The target is an MGMT family protein from bacteria.

Target sequence: MARKPTPVPFMARVLSVVRRIPPGRVATYGDVAALAGRPRAARAVGNIMRGCRRPDVPCHRVIAAGGRLGGYGGREMLKRSLLAAEGVIVSGQRVRELERVRWDP

Starting binder sequence: GGDSKEKKELKEAKKAAKKVYKKAAKYIKKNYKDPAKELTNEKLGKIVNKFGPDFSDDAKMVLYVMLSSFIKQ

Structure prediction before any mutation:
């Protein structure tokens, strides 16, 4: 009896979604969670973003609810610098003009 | 203050990425006719690893974003 294929793990689905965020756009943890198939798993997305070390996964483009910058594993200045280089302005702790820069896939 | 370690690490990451940026950008121009069309995020990440194999994660991400911005121009 052939084994059934294992479902794609949630972390892999999250990383796949995040890889699709273009430069100059942002997504919230909730946006990513919904697109990865678990709309109530925003906290789990945040945890995955904190551990992501791959240059092909733009974790800096994922932010907290309401445009709050959110954590980046102690690298907040790097996150701000990367977003600014892509034309996304953070004022205080919030992304400015969130509705304009929010990724709508 | 409490930000001085993070500021130093960011400065070092930018310095490292800048050292190889021109060479990596020249490689992209030489090897891809239309980099914006041909280079996925994953392929660009491989180029980052080629030119910065021993870079910190921060430096790799800085180089990645610099090259991503270069490609869009």
């Amino acid at each position: 009896m052939a084994r059934k294929p294992t479902p794609v793990p949630f972390m892999a689905r999250v990383l796949s979604v995040v890889r699709r965020i273009p430069p100059g756009r942002v997504a919230t943890y909730g946006d990513v969670a919904a697109l990865a198939g678990r709309p109530r798993a925003a906290r789990a997305v945040g945890n995955i973003m904190r551990g992501c070390r791959r240059p092909d996964v733009p974790c800096h483009r994922v932010i907290a609810a309401g445009g709050r910058l959110g954590g980046y594993g102690g690298r907040e200045m790097l996150k701000r610098s990367l977003l600014a280089a892509e034309g996304v302005i953070v004022s205080g702790q919030r992304v400015r003009e969130l509705e304009r820069v929010r990724w709508d896939p | 203050g409490g930000d001085s370690k993070e500021k130093k690490e960011l400065k070092e990451a930018k310095k490292a990425a800048k050292k190889v940026y021109k060479k990596a950008a020249k490689y992209i121009k030489k090897n891809y006719k239309d980099p914006a069309k041909e280079l996925t995020n994953e392929k660009l990440g491989k180029i980052v690893n080629k030119f910065g194999p021993d870079f910190s994660d921060d430096a790799k991400m800085v180089l990645y974003v610099m090259l991503s911005s270069f490609i869009k121009q």

None of these binders has been made or assayed; their structures and binding effects are all predictions.

## Design 1: Leu10→Arg + Asp58→Ile

The binder's Leu10, in helix 1, rests against target Met77, Leu78 and Ser81. Its Asp58, in helix 3, touches target Leu78 and forms a salt bridge with Arg75. The mutations are predicted to be harmful, so the starting binder remains the parent. No reliable bound arrangement emerges, but placing a charge among hydrophobic residues and removing an ion pair are both plausible costs.

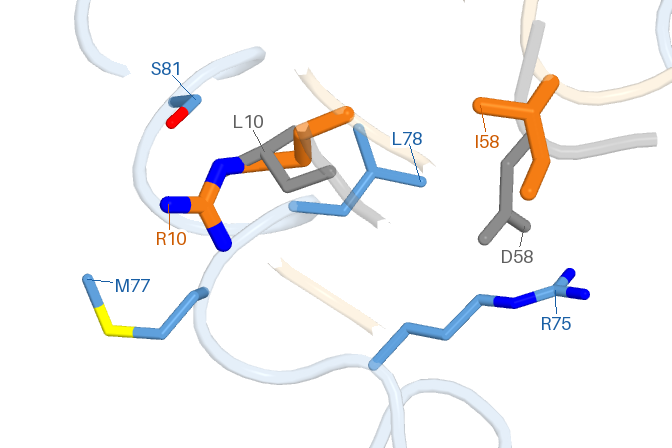
Leu10→Arg + Asp58→Ile near target Arg75, Met77, Leu78 and Ser81, with old side chains gray, new ones orange and target residues blue. In every panel, a dashed line is a polar contact in that particular model; the text counts only contacts that most of the models share.

## Design 2: Asn41→Asp + Lys60→Met

Asn41, in binder helix 2, hydrogen-bonds to the backbone of target Arg19, while Lys60, in helix 3, grazes target Pro55. Predicted affinity is lower. Met60 settles against that proline, but Asp41 only brushes target Arg19 and Asp56. Aspartate lacks asparagine's hydrogen-bond donor, a loss that may outweigh the added packing.

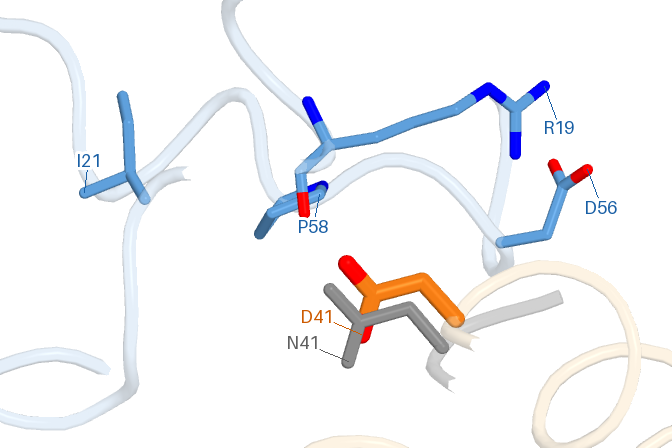
Asn41→Asp beside target Arg19 and Asp56.

## Design 3: Val48→Leu + Val65→Tyr

The binder's Val48, in helix 2, has no lasting target contact; Val65, in helix 3, lies against target Leu82 and Glu86. The calculation strongly disfavors this pair. The binder cannot be placed with confidence, so contacts cannot say which larger side chain is responsible.

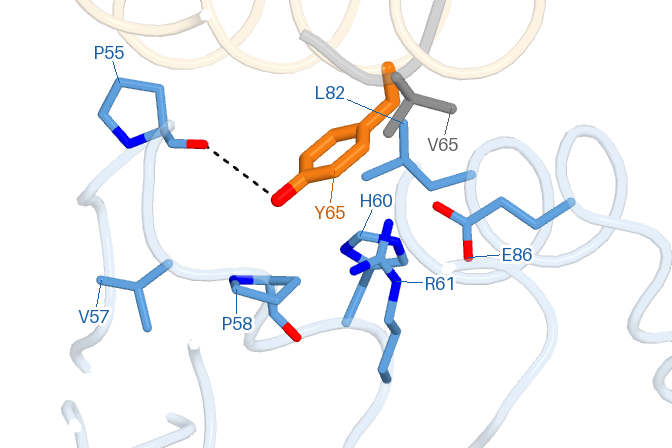
Val65→Tyr with target Pro55, His60, Leu82 and Glu86.

## Design 4: Met61→Gln + Tyr64→Phe

Both of these helix 3 residues touch target Pro55, and Met61 also meets target Leu82. The mutations are predicted to stabilize the complex, and this design becomes the parent. Gln61 keeps the Leu82 contact and hydrogen-bonds to target Arg75, while Phe64 covers target Pro55 and Asp56. Either the new polar bond or the ring's broader contact could explain the gain.

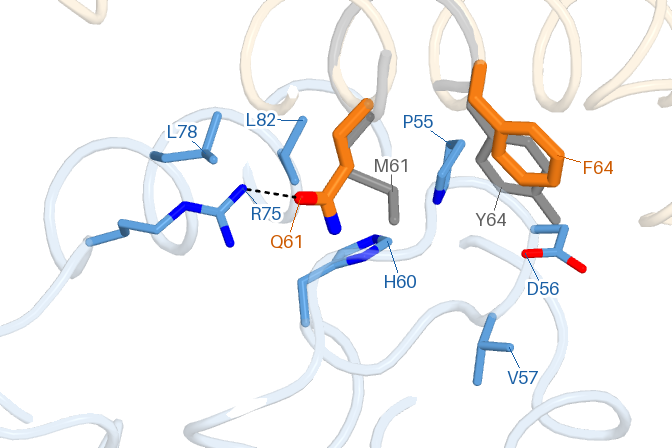
Met61→Gln + Tyr64→Phe among target Pro55, Asp56, Arg75 and Leu82.

## Design 5: Ser69→Ile + Lys72→Arg

Near the end of binder helix 3, Ser69 scarcely reaches target Ala85 and Glu86, and Lys72 leans on target Pro23. Predicted affinity is higher, and both mutations are carried forward. Ile69 now packs against Ala85 and Glu86, probably filling space that serine leaves open. Arg72 retains the proline contact and may also contribute.

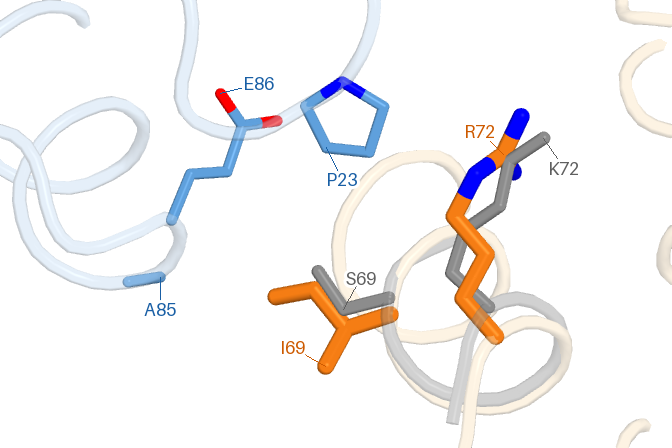
Ser69→Ile + Lys72→Arg with target Pro23, Ala85 and Glu86.

## Design 6: Asn41→Arg + Gly45→Leu

In binder helix 2, Asn41 bonds to the backbone of target Arg19, and Gly45 just skims target Asp56. The pair is computed to be favorable and joins the parent. Arg41 lies along both target residues and forms a salt bridge with Asp56, despite the nearby positive charge of Arg19. Leu45 also meets Asp56, and binder Gln61 gains contact with target Pro55. Together, the longer side chains seem to cover this target loop more fully.

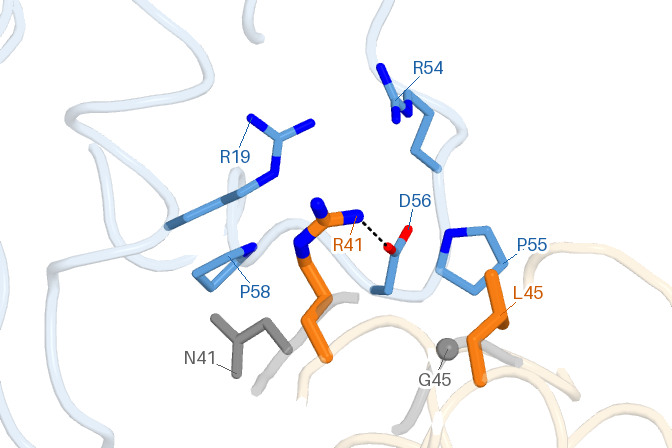
Asn41→Arg + Gly45→Leu near target Arg19, Pro55 and Asp56.

## Design 7: Lys14→Arg + Phe64→Ile

Lys14, in binder helix 1, hydrogen-bonds to target Ser81, and Phe64 sits against target Asp56. The change is predicted to be very harmful. Arg14 keeps the bond, but Ile64 contacts target Pro55 instead. Binder Arg41 loses its salt bridge, and Leu10 its contact with target Ser81. A branched side chain may substitute poorly for the flat ring, though Arg14 could share the blame.

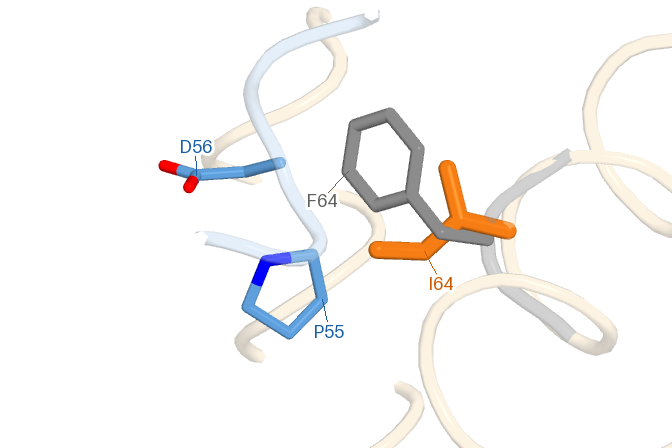
Phe64→Ile beside target Pro55 and Asp56.

## Design 8: Arg41→Lys + Arg72→Lys

The parent's Arg41 touches target Arg19 and pairs with Asp56; its Arg72 touches target Pro23. The lysines are disfavored by the calculation. Lys41 keeps Arg19 but loses Asp56 and approaches the positive target Arg61, while Lys72 has no consistent partner. Charge is conserved, so arginine's reach and broad tip likely matter at one or both sites.

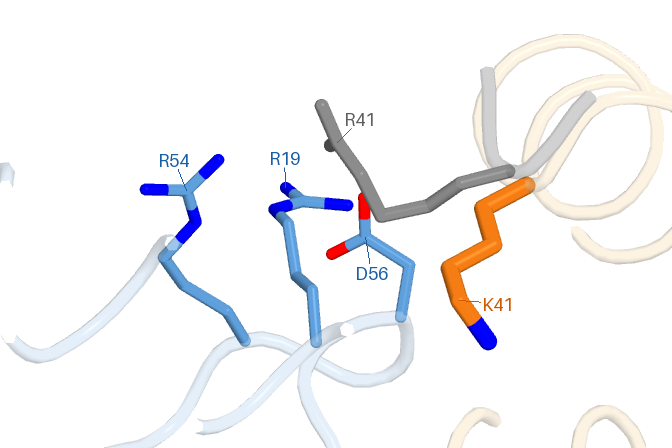
Arg41→Lys with target Arg19, Arg54 and Asp56.

## Design 9: Leu45→Ser + Gln61→Gly

Binder Leu45 contacts target Asp56. In this parent, Gln61 packs against target Pro55 and Leu82 and hydrogen-bonds to target His60 and Tyr72. Predicted affinity is much lower. Ser45 still reaches Asp56, but Gly61 loses the bonds and nearly all the packing. Glycine probably leaves a gap, and it may also loosen the helix.

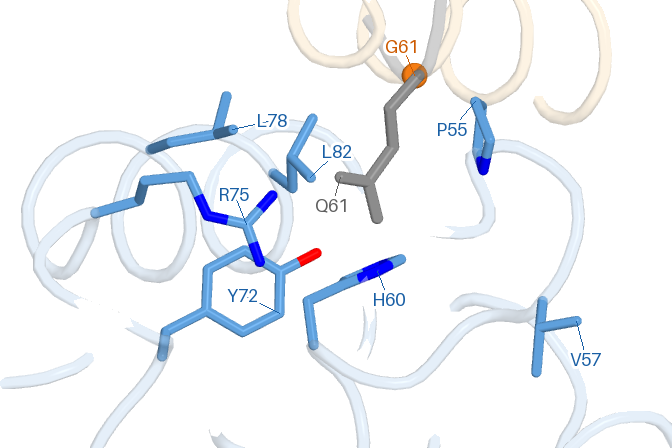
Gln61→Gly among target Pro55, His60, Tyr72 and Leu82.

## Design 10: Val65→Tyr

Binder Val65, which contacts target Leu82 and Glu86, now changes alone. The mutation is predicted to destabilize the complex severely. Tyrosine lies against target Pro58 and His60 and bonds to the backbone of Pro55 and Val57. Meanwhile, binder Gln61 loses its bond to His60, gaining one to target Arg75, and binder Arg41 lets go of target Asp56. The bulky ring appears to win its contacts by disturbing more valuable ones, and may also explain design 3.

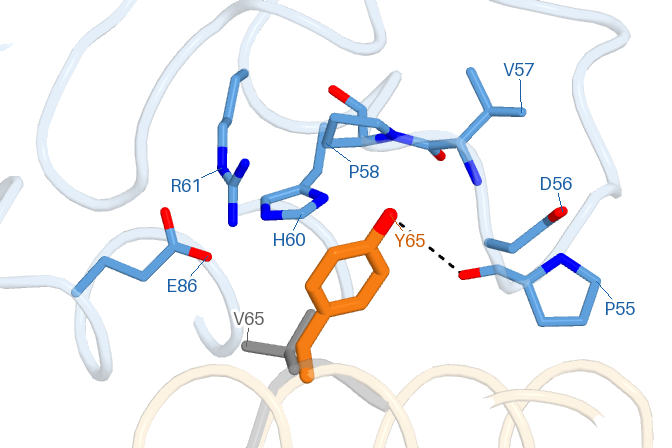
Val65→Tyr near target Pro55, Val57, Pro58 and His60.

## Design 11: Leu10→Ser + Asp58→Glu

Binder Leu10 spans target Met77, Leu78 and Ser81, while Asp58 pairs with target Arg75 and touches Leu78. The result is computed to be unfavorable. Ser10 reaches only Leu78, and Glu58 touches both partners without the salt bridge. Lost hydrophobic packing, poorer charge geometry or both may be responsible.

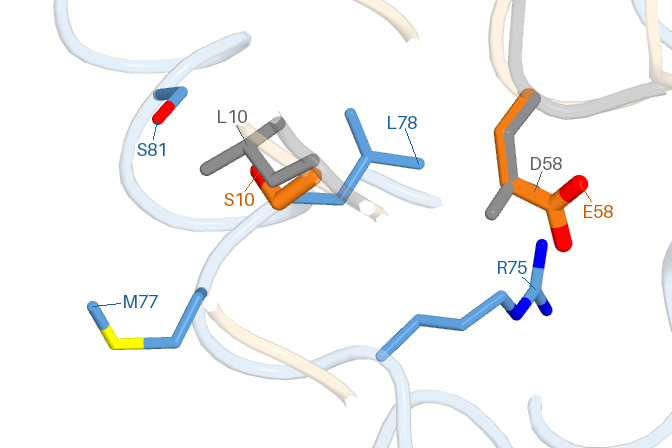
Leu10→Ser + Asp58→Glu with target Arg75, Met77, Leu78 and Ser81.

## Design 12: Thr40→Ser + Ser56→Glu

These residues sit in binder loops, and neither engages the target steadily. The mutations are predicted to be harmless but bring no gain, so the parent stays. The replacements likewise find no regular partner, which probably explains the indifference.

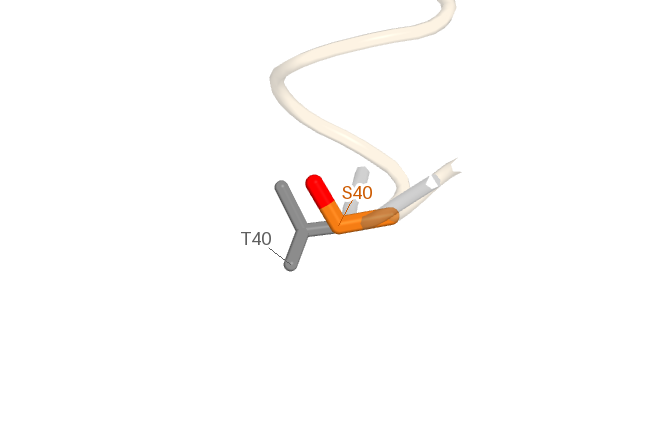
Thr40→Ser, with no target residue near enough to draw.

## Design 13: Gln61→Phe + Arg72→Lys

Binder Gln61 bonds to target His60 and Tyr72, and binder Arg72 rests on target Pro23. This design is strongly disfavored by the calculation. Lys72 keeps the proline contact, and Phe61 touches target Arg53, Arg54, Pro55, Leu78 and Leu82. However, the hydrogen bonds vanish, as do binder Arg41's salt bridge and binder Lys60's contact with Pro55. The ring may be too large for this partly polar site.

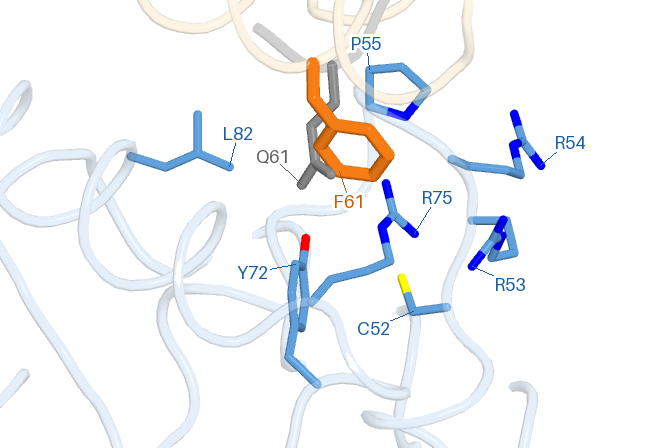
Gln61→Phe among target Arg53, Arg54, Pro55 and Leu82.

## Design 14: Gln61→Met + Arg72→Lys

The same binder positions, one bonded to target His60 and Tyr72 and the other touching Pro23, revert to their starting residues. Predicted affinity falls. Met61 preserves packing against target Pro55 and Leu82 but lacks the hydrogen bonds, and Lys72 drifts off the target. Either loss could matter.

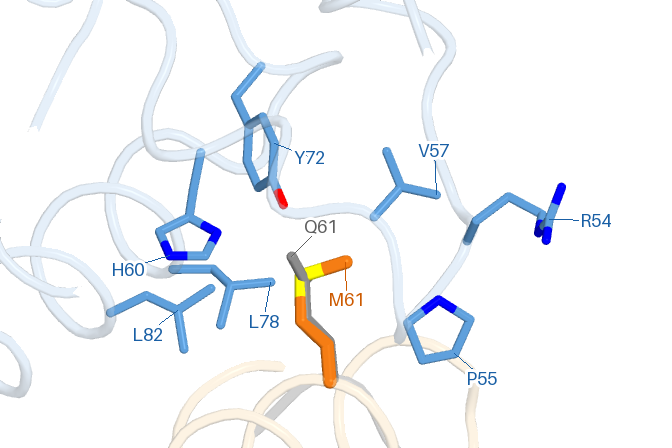
Gln61→Met with target Pro55, His60, Tyr72 and Leu82.

## Design 15: Lys7→Glu + Gln61→Met

Lys7, in binder helix 1, lies against target Met77, and Gln61 holds its bonds to target His60 and Tyr72. These mutations are predicted to destabilize the complex. Glu7 still touches Met77, while Met61 again packs without bonding. Read alongside designs 4 and 14, this suggests that glutamine's amide is valuable, although no design changes it alone.

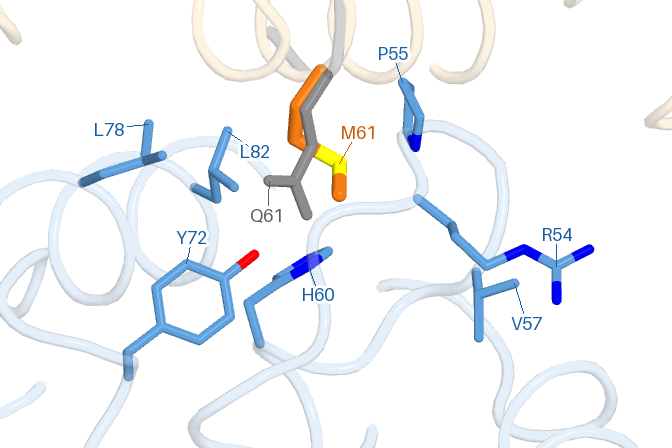
Gln61→Met beside target Pro55, His60, Tyr72 and Leu82.

## Design 16: Ala13→Ile

Ala13, in binder helix 1, makes no sustained contact with the target. The mutation is predicted to be helpful and is kept. Ile13 also stays off the interface, although binder Asp57 now touches target Arg53. The contacts do not readily explain the gain; isoleucine might improve packing within the binder.

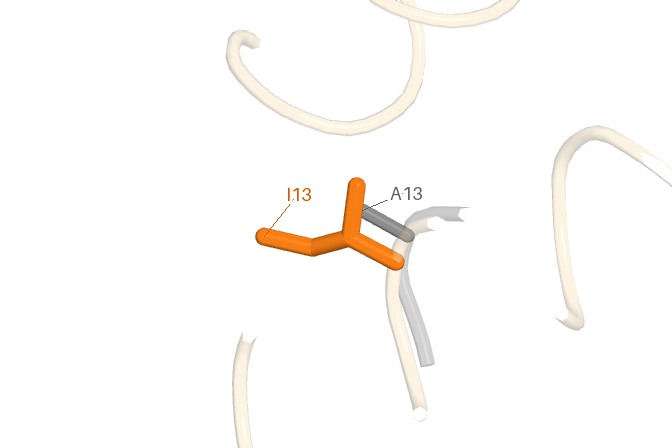
Ala13→Ile, with no target residue close enough to show.

## Design 17: Glu6→Ser + Lys14→Asn

In binder helix 1, Glu6 lies against target Arg75 and Met77 and hydrogen-bonds to the backbone of Glu76 and Met77. Binder Lys14 bonds to target Ser81. The pair is computed to be unfavorable and is dropped. Ser6 only grazes Met77, and Asn14 hardly meets Ser81, so both seem too short to keep the bonds.

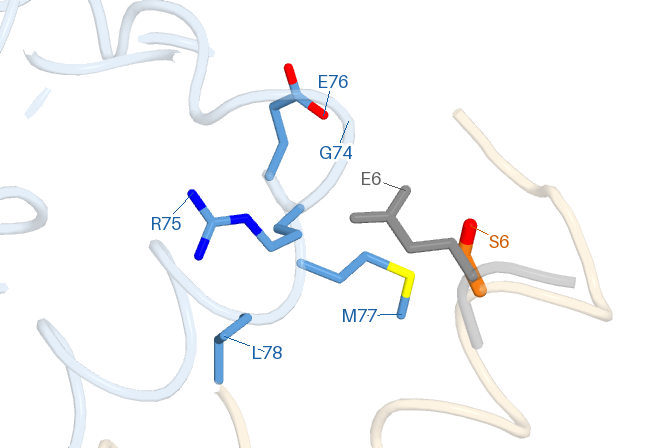
Glu6→Ser near target Arg75, Glu76 and Met77.

## What the predictions favor

Design 16 is the best overall, with a confidently modelled interface and much higher predicted affinity than the start. It carries Ala13→Ile + Asn41→Arg + Gly45→Leu + Met61→Gln + Tyr64→Phe + Ser69→Ile + Lys72→Arg.

Final binder sequence: GGDSKEKKELKEIKKAAKKVYKKAAKYIKKNYKDPAKELTREKLLKIVNKFGPDFSDDAKQVLFVMLSIFIRQ

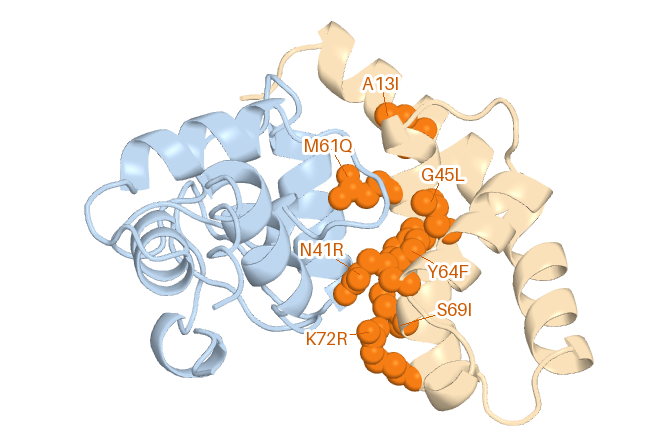
The final complex, with the target pale blue, the binder pale orange and side chains that differ from the start as orange spheres.

On binder helix 3, the predictions favor Gln61, which combines packing with hydrogen bonds to target His60 and Tyr72. Around it they favor compact Val65 against target Leu82, aromatic Phe64 on target Asp56, hydrophobic Ile69 on target Ala85, Asp58 paired with target Arg75, and Arg72 on target Pro23.

On helix 2, they favor long Arg41 across target Arg19 and Asp56, although its salt bridge is absent from the final model, and Leu45 over target Pro55 and Asp56. On helix 1, they favor hydrophobic Leu10 against target Met77 and Leu78, flanked by Glu6 and Lys14, which are long enough to form hydrogen bonds, with Ile13 apparently helping indirectly.

Most of these preferences are inferred from paired mutations. The clearest thing to avoid is tyrosine at binder position 65. The calculations also argue against removing the amide at 61, shortening the contacting side chains of helix 1, and exchanging both interface arginines for lysine.